Side-chain replacements in a minibinder against a Streptosporangiaceae kinase

The target is a serine/threonine protein kinase from Streptosporangiaceae, possibly a single domain of it.

Target sequence: MKRLGPVHTLAAGAATAVALGALSVITTPAARNVPAEAVGTAPQARAASRTPAAPQATPEATRTARPTPAKADYAGRVRGNGGLIAISVRDGKAIGYFCDGRTEAWLRGRAADGRVLLSGPGGASVVARLGGGRASGELEFGGRRWDFGAPTVKKPSGLYRASAVVRGAKVRAGWIYLDDGSRVGLTLVDGAPADVAIPEPGGNATVNGQVVDPKDVDEFIGEF

Starting minibinder sequence: QRYVNFSRDEAHAAFEITNAAEGASPELDAAMIDFVFYLKEGQKTGKIEADELERMLRRFAAN

In silico complex, binder last:
């Protein structure tokens, strides 16, 4: 499955689960080279190689892996969005949840080399760097992008999830609690939002008269 | 020394496919993550260098 895909699938060709490094697809729409840059003397390119302004020139082994915590939980506000995001890492596995009270995205993926890479339905994605007690990155959802800097959190703050079948209806809920008392979440009954109060930390949710126990990340991450 | 342009949709499609790929080793996972970060940042700035992209893709074949 080498590099052939459609014009815009350069990275897709490289990532088709075969992970082949064939790079011939670089020419896909590359005919749109910036004319001034490609036609000019390319002094900027030569300057980049001459002026060590971008010292990527010393390819010294940036092989040193950046630290990635084996276990960490992050939660914080999404800038300019009004919602909250939580990211949790367990031994290289990562999950995320975004919610603004009206819409939500569950995301899953991986953490390595001090970074987190998550994706979810509907084109939702997160890329983040871990460091300084924070997960800092970008949420993409609904074709829009927002930045976030989510600090490390500890229980009772963080991400919780509940799942149940109540009188034949599938219930799934997610909640984020922040250290400052902020909280947000969404409960779906058969895929539709339901008006269910977010429980206090350590409490239970009630859906249609039935108690539903929230699980913390360690309890539910295996479902991902 | 030429830049390759990606639309937001193209970069996202690459991200989705890369993220769905099974990471068989820590080295492959790191290479995939480096690739996605480079694409997402470069798509925003318009500065995805063809040579650098090629080097990153070759890391996939090295494992």
């Amino acid at each position: 499955m080498k590099r052939l895909g459609p014009v815009h699938t350069l990275a897709a060709g490289a990532a088709t689960a075969v992970a082949l490094g064939a790079l011939s697809v670089i020419t896909t729409p590359a005919a749109r080279n910036v004319p001034a840059e490609a036609v000019g003397t390319a002094p900027q390119a030569r300057a980049a190689s001459r002026t060590p302004a971008a010292p990527q020139a010393t390819p010294e082994a940036t092989r040193t892996a950046r630290p990635t915590p084996a276990k960490a939980d992050y939660a914080g506000r999404v800038r300019g969005n009004g919602g909250l995001i939580a990211i949790s890492v367990r031994d290289g596995k990562a999950i995320g949840y975004f919610c603004d009270g009206r819409t939500e995205a569950w995301l899953r993926g991986r953490a390595a080399d001090g970074r987190v890479l998550l994706s979810g339905p509907g084109g939702a994605s997160v890329v983040a760097r871990l460091g300084g007690g924070r997960a800092s990155g970008e949420l993409e959802f609904g074709g829009r992008r927002w930045d976030f800097g989510a600090p490390t959190v500890k229980k009772p703050s963080g991400l919780y999830r509940a799942s149940a079948v109540v009188r034949g209806a599938k219930v799934r809920a997610g909640w984020i609690y922040l250290d400052d008392g902020s909280r947000v979440g969404l409960t779906l009954v058969d895929g539709a939002p339901a008006d269910v109060a977010i429980p206090e930390p350590g409490g239970n949710a009630t859906v249609n008269g039935q108690v539903v126990d929230p699980k913390d990340v360690d309890e539910f991450i295996g479902e991902f | 020394q030429r830049y390759v342009n990606f639309s937001r949709d193209e970069a996202h499609a690459a991200f989705e496919i890369t993220n769905a790929a099974e990471g068989a080793s820590p080295e492959l996972d790191a290479a995939m993550i480096d690739f996605v970060f480079y694409l997402k940042e470069g798509q925003k700035t318009g500065k995805i260098e063809a040579d650098e992209l090629e080097r990153m893709l070759r890391r996939f074949a090295a494992n």

The structures and binding effects described here, however plausible, are computed predictions and have not been measured.

The first mutant changes isoleucine 17 to tyrosine in helix 1 of the starting binder, which serves as the template. Ile17 rests against target Ala15. With tyrosine in place, predicted binding stays level. The ring reaches target Ala11 as well as Ala15, but the binder shifts and loses packing against target Arg145 and Val127. Gains and losses may cancel, and the template is kept.

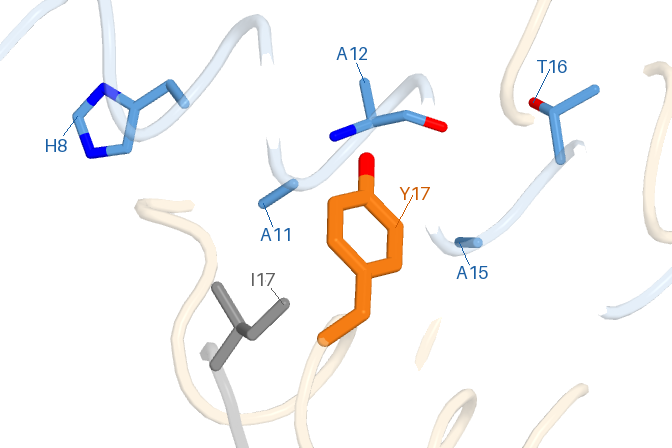
Isoleucine 17 to tyrosine near target Ala11 and Ala15, with the old side chain gray, the new one orange and target residues blue. Throughout, dashed lines are the polar contacts of just the one model drawn; the text follows the consensus of the predictions, so the two can differ.

The next replacement, also in helix 1, is glutamate 16 to histidine. Glu16 only grazes target Ser119, Gly120, Gly123 and Ala124. With histidine, modelled binding weakens. The mutant cannot be placed reliably on the target, so its contacts are unknown. A rigid ring may fit poorly against this stretch of small residues, where a carboxylate could accept hydrogen bonds.

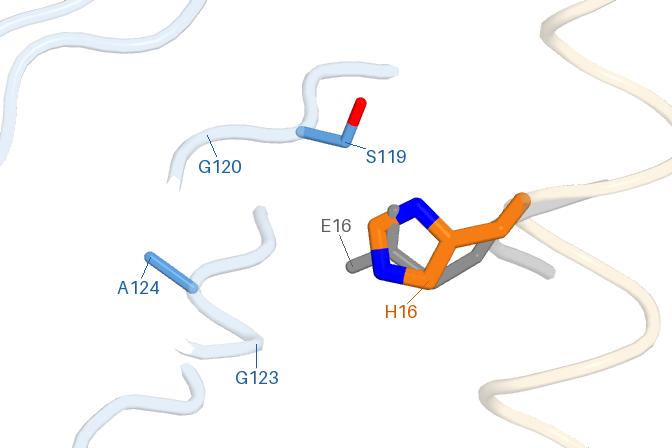
Glutamate 16 to histidine, overlaid on the template's pose beside target Ser119, Gly120, Gly123 and Ala124.

A triple mutant combines alanine 14 to leucine and glutamate 16 to aspartate in helix 1 with phenylalanine 60 to isoleucine in helix 3. Ala14 has no stable partner, Glu16 skims the target, and Phe60 lies against target Ala19. Of the template and this mutant, neither is predicted to be the better binder. The pose shifts, and none of the new residues holds a steady contact, suggesting that the Phe60 packing is dispensable.

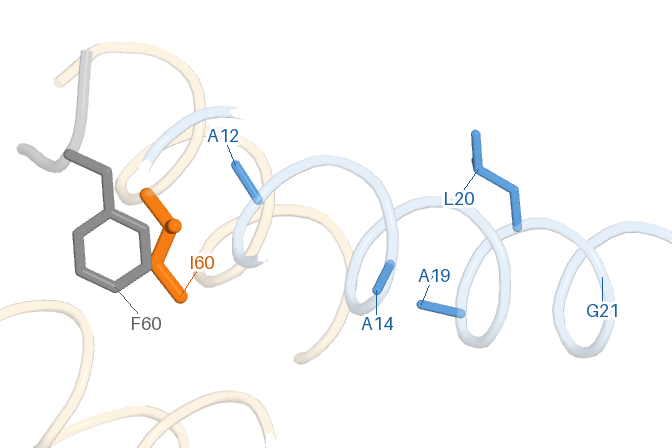
Phenylalanine 60 to isoleucine in the triple mutant, near target Ala14, Ala19 and Leu20.

In helix 2, alanine 30 to tyrosine enlarges a residue that lightly brushes target Asp113. The computed consequence is preserved binding. Tyr30 finds no lasting partner, and binder Arg8 stops packing against target Arg145 as the pose adjusts. The ring appears to be accommodated without adding useful buried surface.

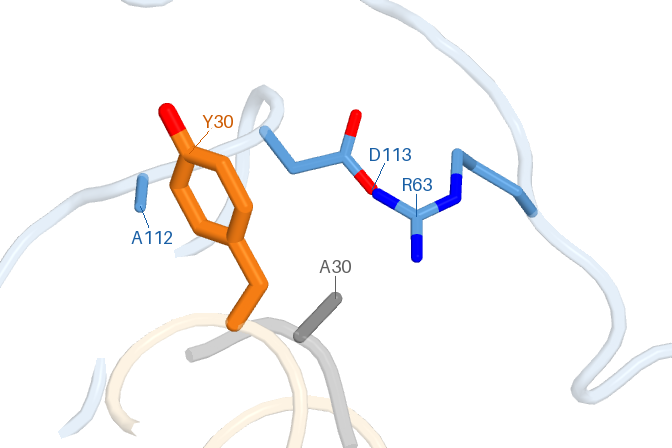
Alanine 30 to tyrosine, with target Arg63, Ala112 and Asp113.

Further along helix 2, glutamine 43 to tyrosine replaces a residue that hydrogen-bonds to target Arg145. Introduced into the binder, tyrosine lowers the predicted affinity. No dependable pose emerges. One possible reason is that the stiff ring cannot place its hydroxyl where the flexible amide meets the arginine.

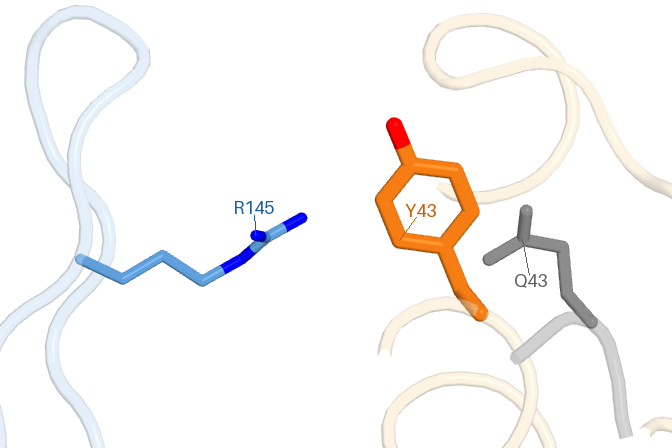
Glutamine 43 to tyrosine beside target Arg145.

Alanine 20 to aspartate adds a charge at a helix 1 position with no consistent target contact. Set against the template, the mutant's expected affinity comes out even. Asp20 approaches target Arg110 and Ser119 but forms no salt bridge. Binder Phe37 gains packing with target Leu117, while binder Arg8 and Ile33 lose theirs with target Arg145 and Arg110, respectively, which may amount to an even trade.

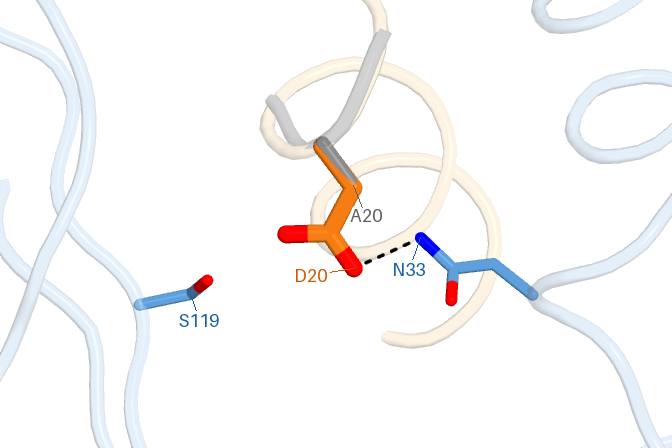
Alanine 20 to aspartate near target Asn33 and Ser119, with the template overlaid on the new pose.

Phenylalanine 60 to tyrosine adds a hydroxyl to the helix 3 ring that contacts target Ala19. With this replacement in place, predicted binding falls. There is no trustworthy pose to explain the result, although carrying a polar group into nonpolar surroundings could impose a desolvation cost.

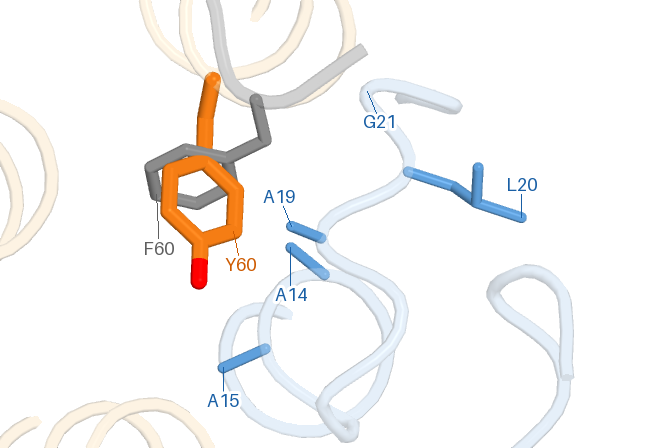
Phenylalanine 60 to tyrosine, overlaid on the template's pose near target Ala15, Ala19 and Leu20.

Another mutant joins asparagine 5 to glutamine, in the opening loop, with histidine 12 to tyrosine and glutamate 16 to leucine in helix 1. Asn5 grazes target Arg32 and Glu16 the region around target Ser119, while His12 sits against target Gly123 and hydrogen-bonds to its backbone. With these replacements, computed binding weakens. The binder's placement becomes uncertain. Losing the imidazole or the carboxylate may spoil a polar match with the target, but no single replacement can be blamed.

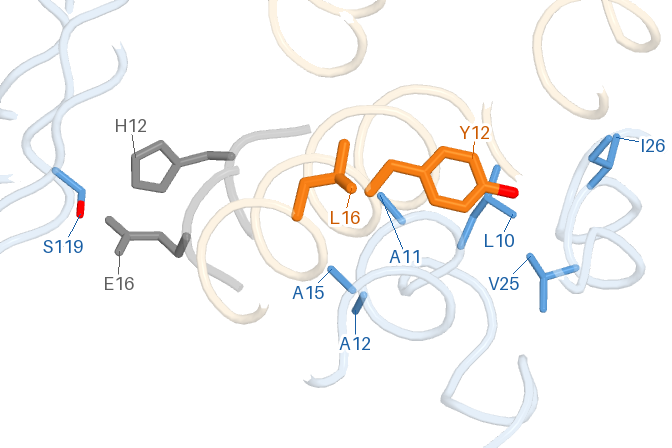
Histidine 12 to tyrosine and glutamate 16 to leucine, overlaid on the template's pose with target Leu10, Ala15, Ile26 and Ser119.

Phenylalanine 60 to isoleucine is next made alone, removing the ring that meets target Ala19. Between template and mutant, the prediction favors neither. Ile60 makes only glancing contact with target Ala15. In the shifted pose, binder Glu16 hydrogen-bonds to target Ser119 and binder Ala24 touches target His8. Position 60 apparently does not need an aromatic side chain.

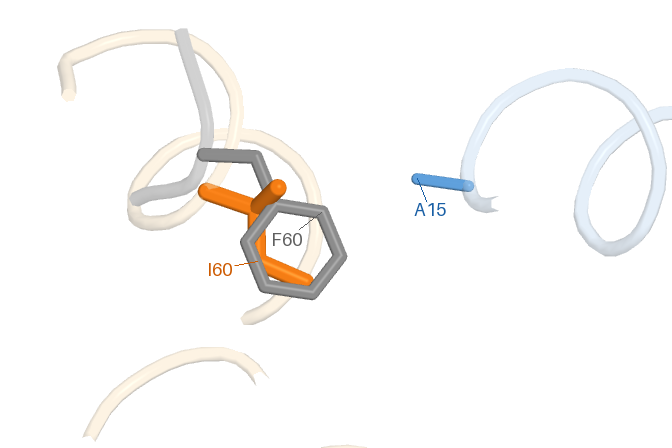
Phenylalanine 60 to isoleucine near target Ala15, with the template overlaid on the new pose.

Glutamate 54 to aspartate shortens a helix 3 side chain that has no regular partner on the target. The modelled consequence is preserved binding. Asp54 is likewise unengaged, although binder Phe35 picks up target Val18 as the pose moves. Keeping the same charge outside the contact surface probably changes little, and the starting design remains the template.

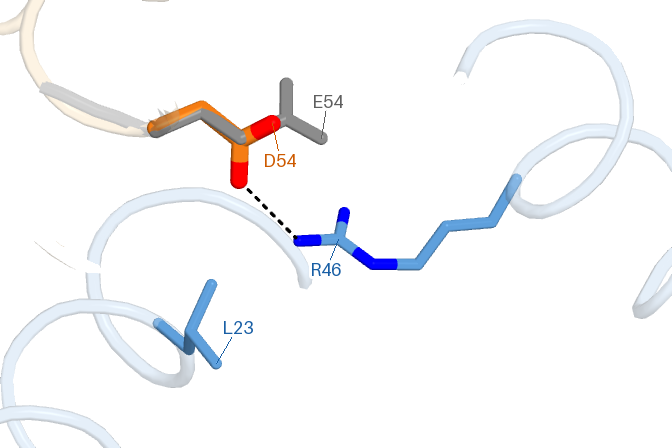
Glutamate 54 to aspartate with target Leu23 and Arg46, the template overlaid on the new pose.

Isoleucine 33 to phenylalanine alters a helix 2 residue nestled among target Arg110, Ala112, Arg115 and Leu117. Introduced into the binder, it gives a greatly improved predicted affinity. Phe33 keeps those neighbors and adds target Ala111 and Val116. The broad ring probably fills this patch more completely, covering nonpolar residues and the aliphatic stems of the arginines. As the pose shifts, binder Glu16 hydrogen-bonds to target Ser119, while binder Arg8 gives up its bond to target Gly143 and its packing with Arg145. This mutant becomes the template.

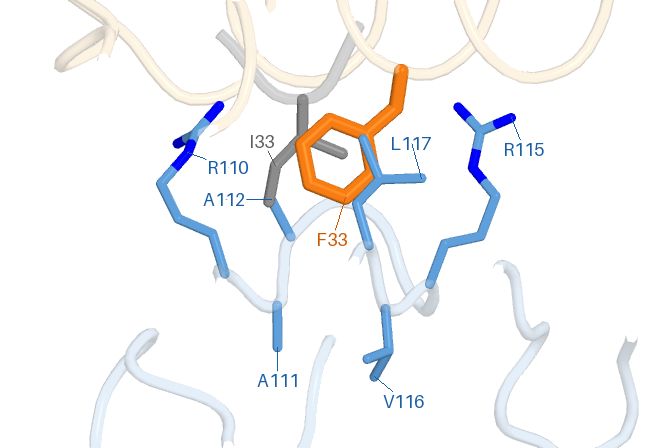
Isoleucine 33 to phenylalanine among target Arg110, Ala111, Ala112, Arg115, Val116 and Leu117.

Arginine 8 to glutamine removes a charge from helix 1. In the current template, Arg8 forms a salt bridge with target Glu140 while lying near the positive target Arg145. The mutant's computed affinity comes out far behind the template's. Gln8 touches and hydrogen-bonds to target Glu140 and the Gly143 backbone, but the binder adopts a different pose. Neutral hydrogen bonds seem a poor substitute for the charge pair, even with the repulsion from Arg145 relieved.

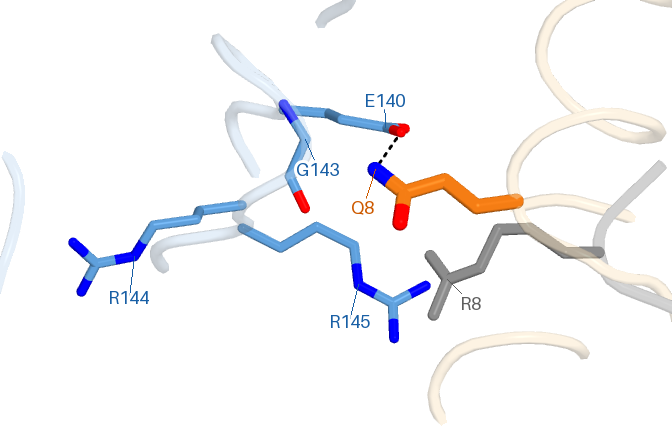
Arginine 8 to glutamine, with target Glu140, Gly143, Arg144 and Arg145.

Alanine 30 to glutamine lengthens a helix 2 residue that now contacts target Ala65 and Asp113 and hydrogen-bonds through its backbone to target Arg115. With glutamine in place, predicted binding falls. Gln30 bonds to Asp113 but loses the alanine's other contacts. New salt bridges form to target Arg129 and Asp147, while helix 1 loses contacts with target Arg110, Ser119 and Val127. Since tyrosine is tolerated here in the starting design, this rearrangement is a likelier cause than size alone.

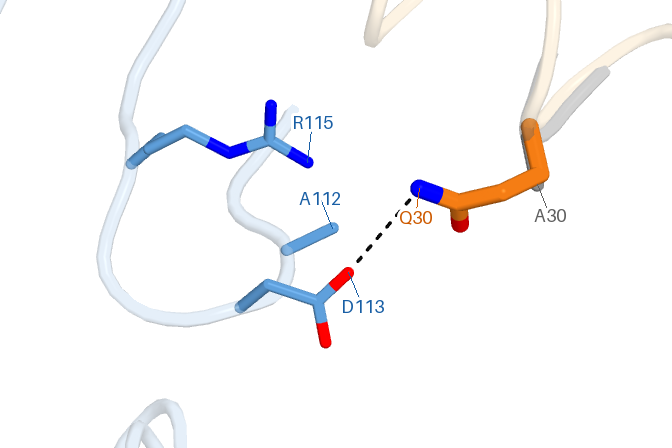
Aalanine 30 to glutamine near target Ala112, Asp113 and Arg115, with the template overlaid on the new pose.

The adjacent replacement, aspartate 29 to methionine, affects a residue that forms a salt bridge with target Arg110 and touches target Ala112. With methionine, modelled binding holds steady. Met29 lies against both residues, so nonpolar packing may compensate for the lost charge pair. The template is unchanged.

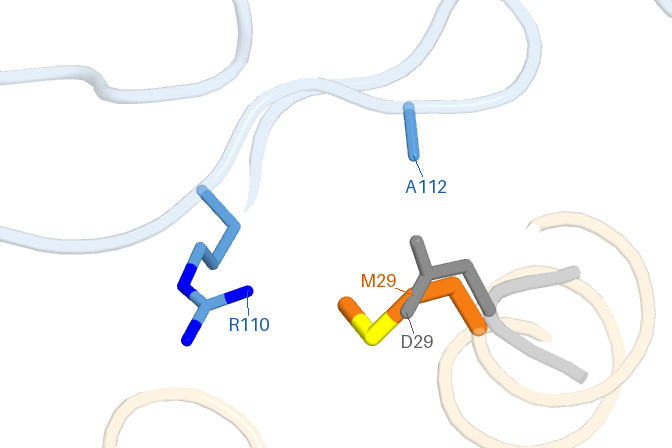
Aspartate 29 to methionine beside target Arg110 and Ala112, with the template overlaid on the new pose.

Phenylalanine 15 to methionine changes a helix 1 residue that covers target Leu117, Leu118, Ser125 and Val127, all in strands. Of the template and this mutant, the better predicted binder is the mutant. Met15 retains Leu117 and Ser125, releases the others and reaches target Ser119. Binder Arg8 and Asn19 gain hydrogen bonds to the backbones of target Gly143 and Leu117, respectively. The flexible side chain may let the helix settle more favorably on the strands. Met15 joins Phe33 in the template.

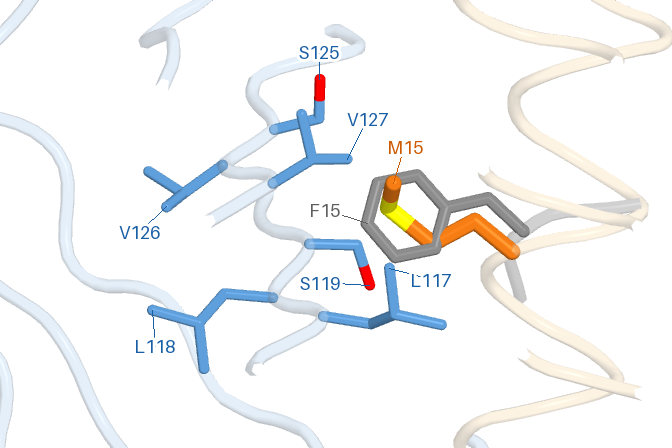
Phenylalanine 15 to methionine, with target Leu117, Leu118, Ser119, Ser125 and Val127.

The next mutant carries threonine 18 to glutamine in helix 1, alanine 21 to tyrosine in the following loop, and leucine 57 to valine in helix 3. The backbones of Thr18 and Ala21 hydrogen-bond to target Arg110, and Leu57 brushes target Ala17. The expected consequence is weakened binding. Gln18 only skims target Arg110 and Leu117, Tyr21 turns to target Leu10 and Ala11, and Val57 meets target Ala19. Binder Asn19 also loses its bonds to the target backbone. Disruption of the network around Arg110 is a plausible cause, though the replacements cannot be judged separately.

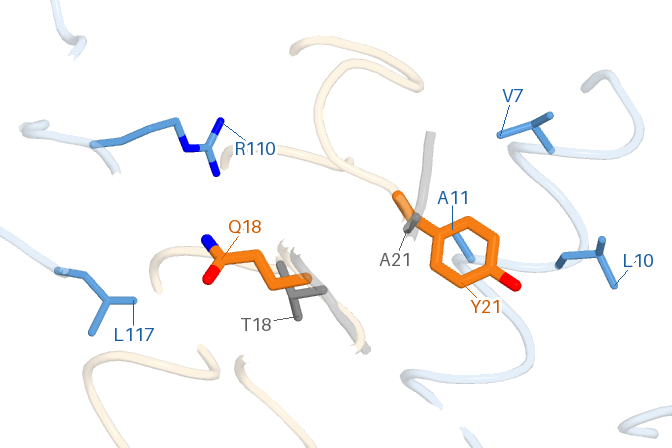
Alanine 21 to tyrosine and threonine 18 to glutamine near target Leu10, Ala11, Arg110 and Leu117, with the template overlaid on the new pose.

Alanine 11 to isoleucine, aspartate 29 to methionine and phenylalanine 60 to isoleucine together alter each helix. Ala11 has no stable contact, Asp29 pairs with target Arg110 and touches Ala112, and Phe60 now rests on target Ala17. Introduced together, the replacements improve the computed affinity. Met29 lies along target Arg110 and Ile60 meets target Ile26, while Ile11 remains unengaged. Binder His12 gains a bond to the backbone of target Gly120, and binder Ile17 reaches target Leu23. Met29 and Ile60 are each neutral alone on earlier templates, so the gain may reflect Ile11, the combination or the changed background. All three are carried forward.

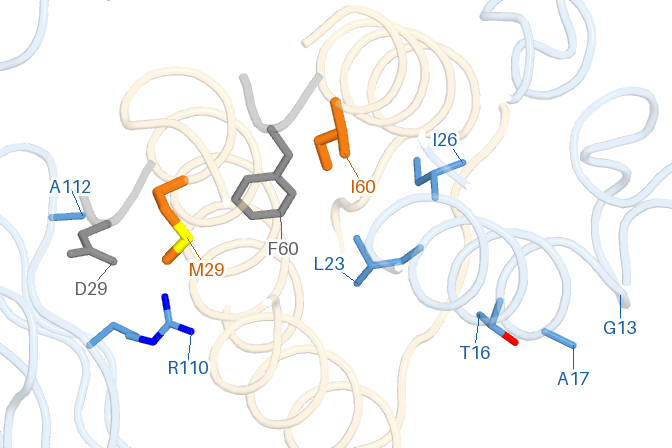
Phenylalanine 60 to isoleucine and aspartate 29 to methionine, with target Ala17, Ile26, Arg110 and Ala112.

Asparagine 5 to tyrosine in the opening loop is combined with glutamate 16 to aspartate in helix 1 and alanine 30 to glutamine in helix 2. Asn5 grazes target Thr16, Glu16 hydrogen-bonds to target Ser119, and Ala30 contacts target Asp113 and Arg115. Set against the template, the predicted affinity comes out even. Tyr5 has no lasting partner, Asp16 keeps the serine bond, and Gln30 touches target Asp113 and Arg63, bonding to the latter's backbone. That new contact might offset the earlier cost of glutamine, but its effect is not isolated. The template is retained.

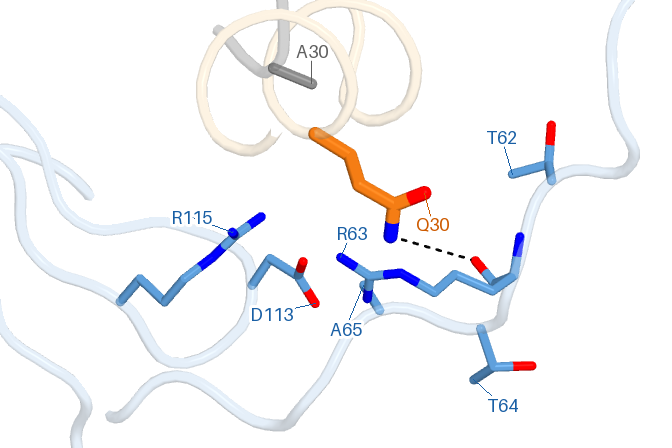
Alanine 30 to glutamine in the triple mutant, near target Arg63, Asp113 and Arg115.

The best design overall carries Ile11, Met15, Met29, Phe33 and Ile60, and is predicted to bind far better than the starting design.

Final sequence: QRYVNFSRDEIHAAMEITNAAEGASPELMAAMFDFVFYLKEGQKTGKIEADELERMLRRIAAN

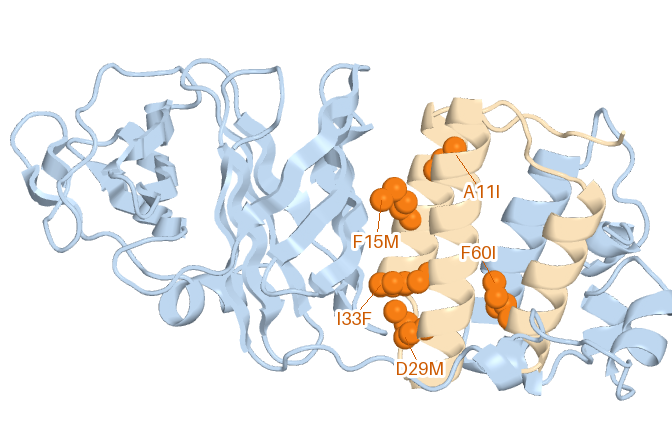
The final complex, with the target pale blue, the binder pale orange and side chains that differ from the start as orange spheres.

The predictions favor a binder whose first two helices cover the target strands around Leu117. The clearest preferences are phenylalanine at binder position 33, among target Arg110, Arg115 and Leu117, flexible methionine at 15, and positively charged arginine at 8, opposite target Glu140. Around this center they favor an acidic residue at 16 for target Ser119, glutamine at 43 for target Arg145, and intact hydrogen bonds from binder Asn19 and Ala21 around target Arg110. Binder Val36 and Phe37 add nonpolar packing, and Asp34, Lys40 and Lys44 add salt bridges, though none of these five is varied.

Position 29 accepts aspartate or methionine, and position 60 phenylalanine or isoleucine; Met29 and Ile60 are favored only as a set with Ile11. The predictions disfavor neutral glutamine at 8, histidine at 16, tyrosine at 43 or 60, and glutamine introduced alone at 30. They also caution against new contacts that come at the expense of the established salt bridge to target Glu140 or the hydrogen bonds along the target strands.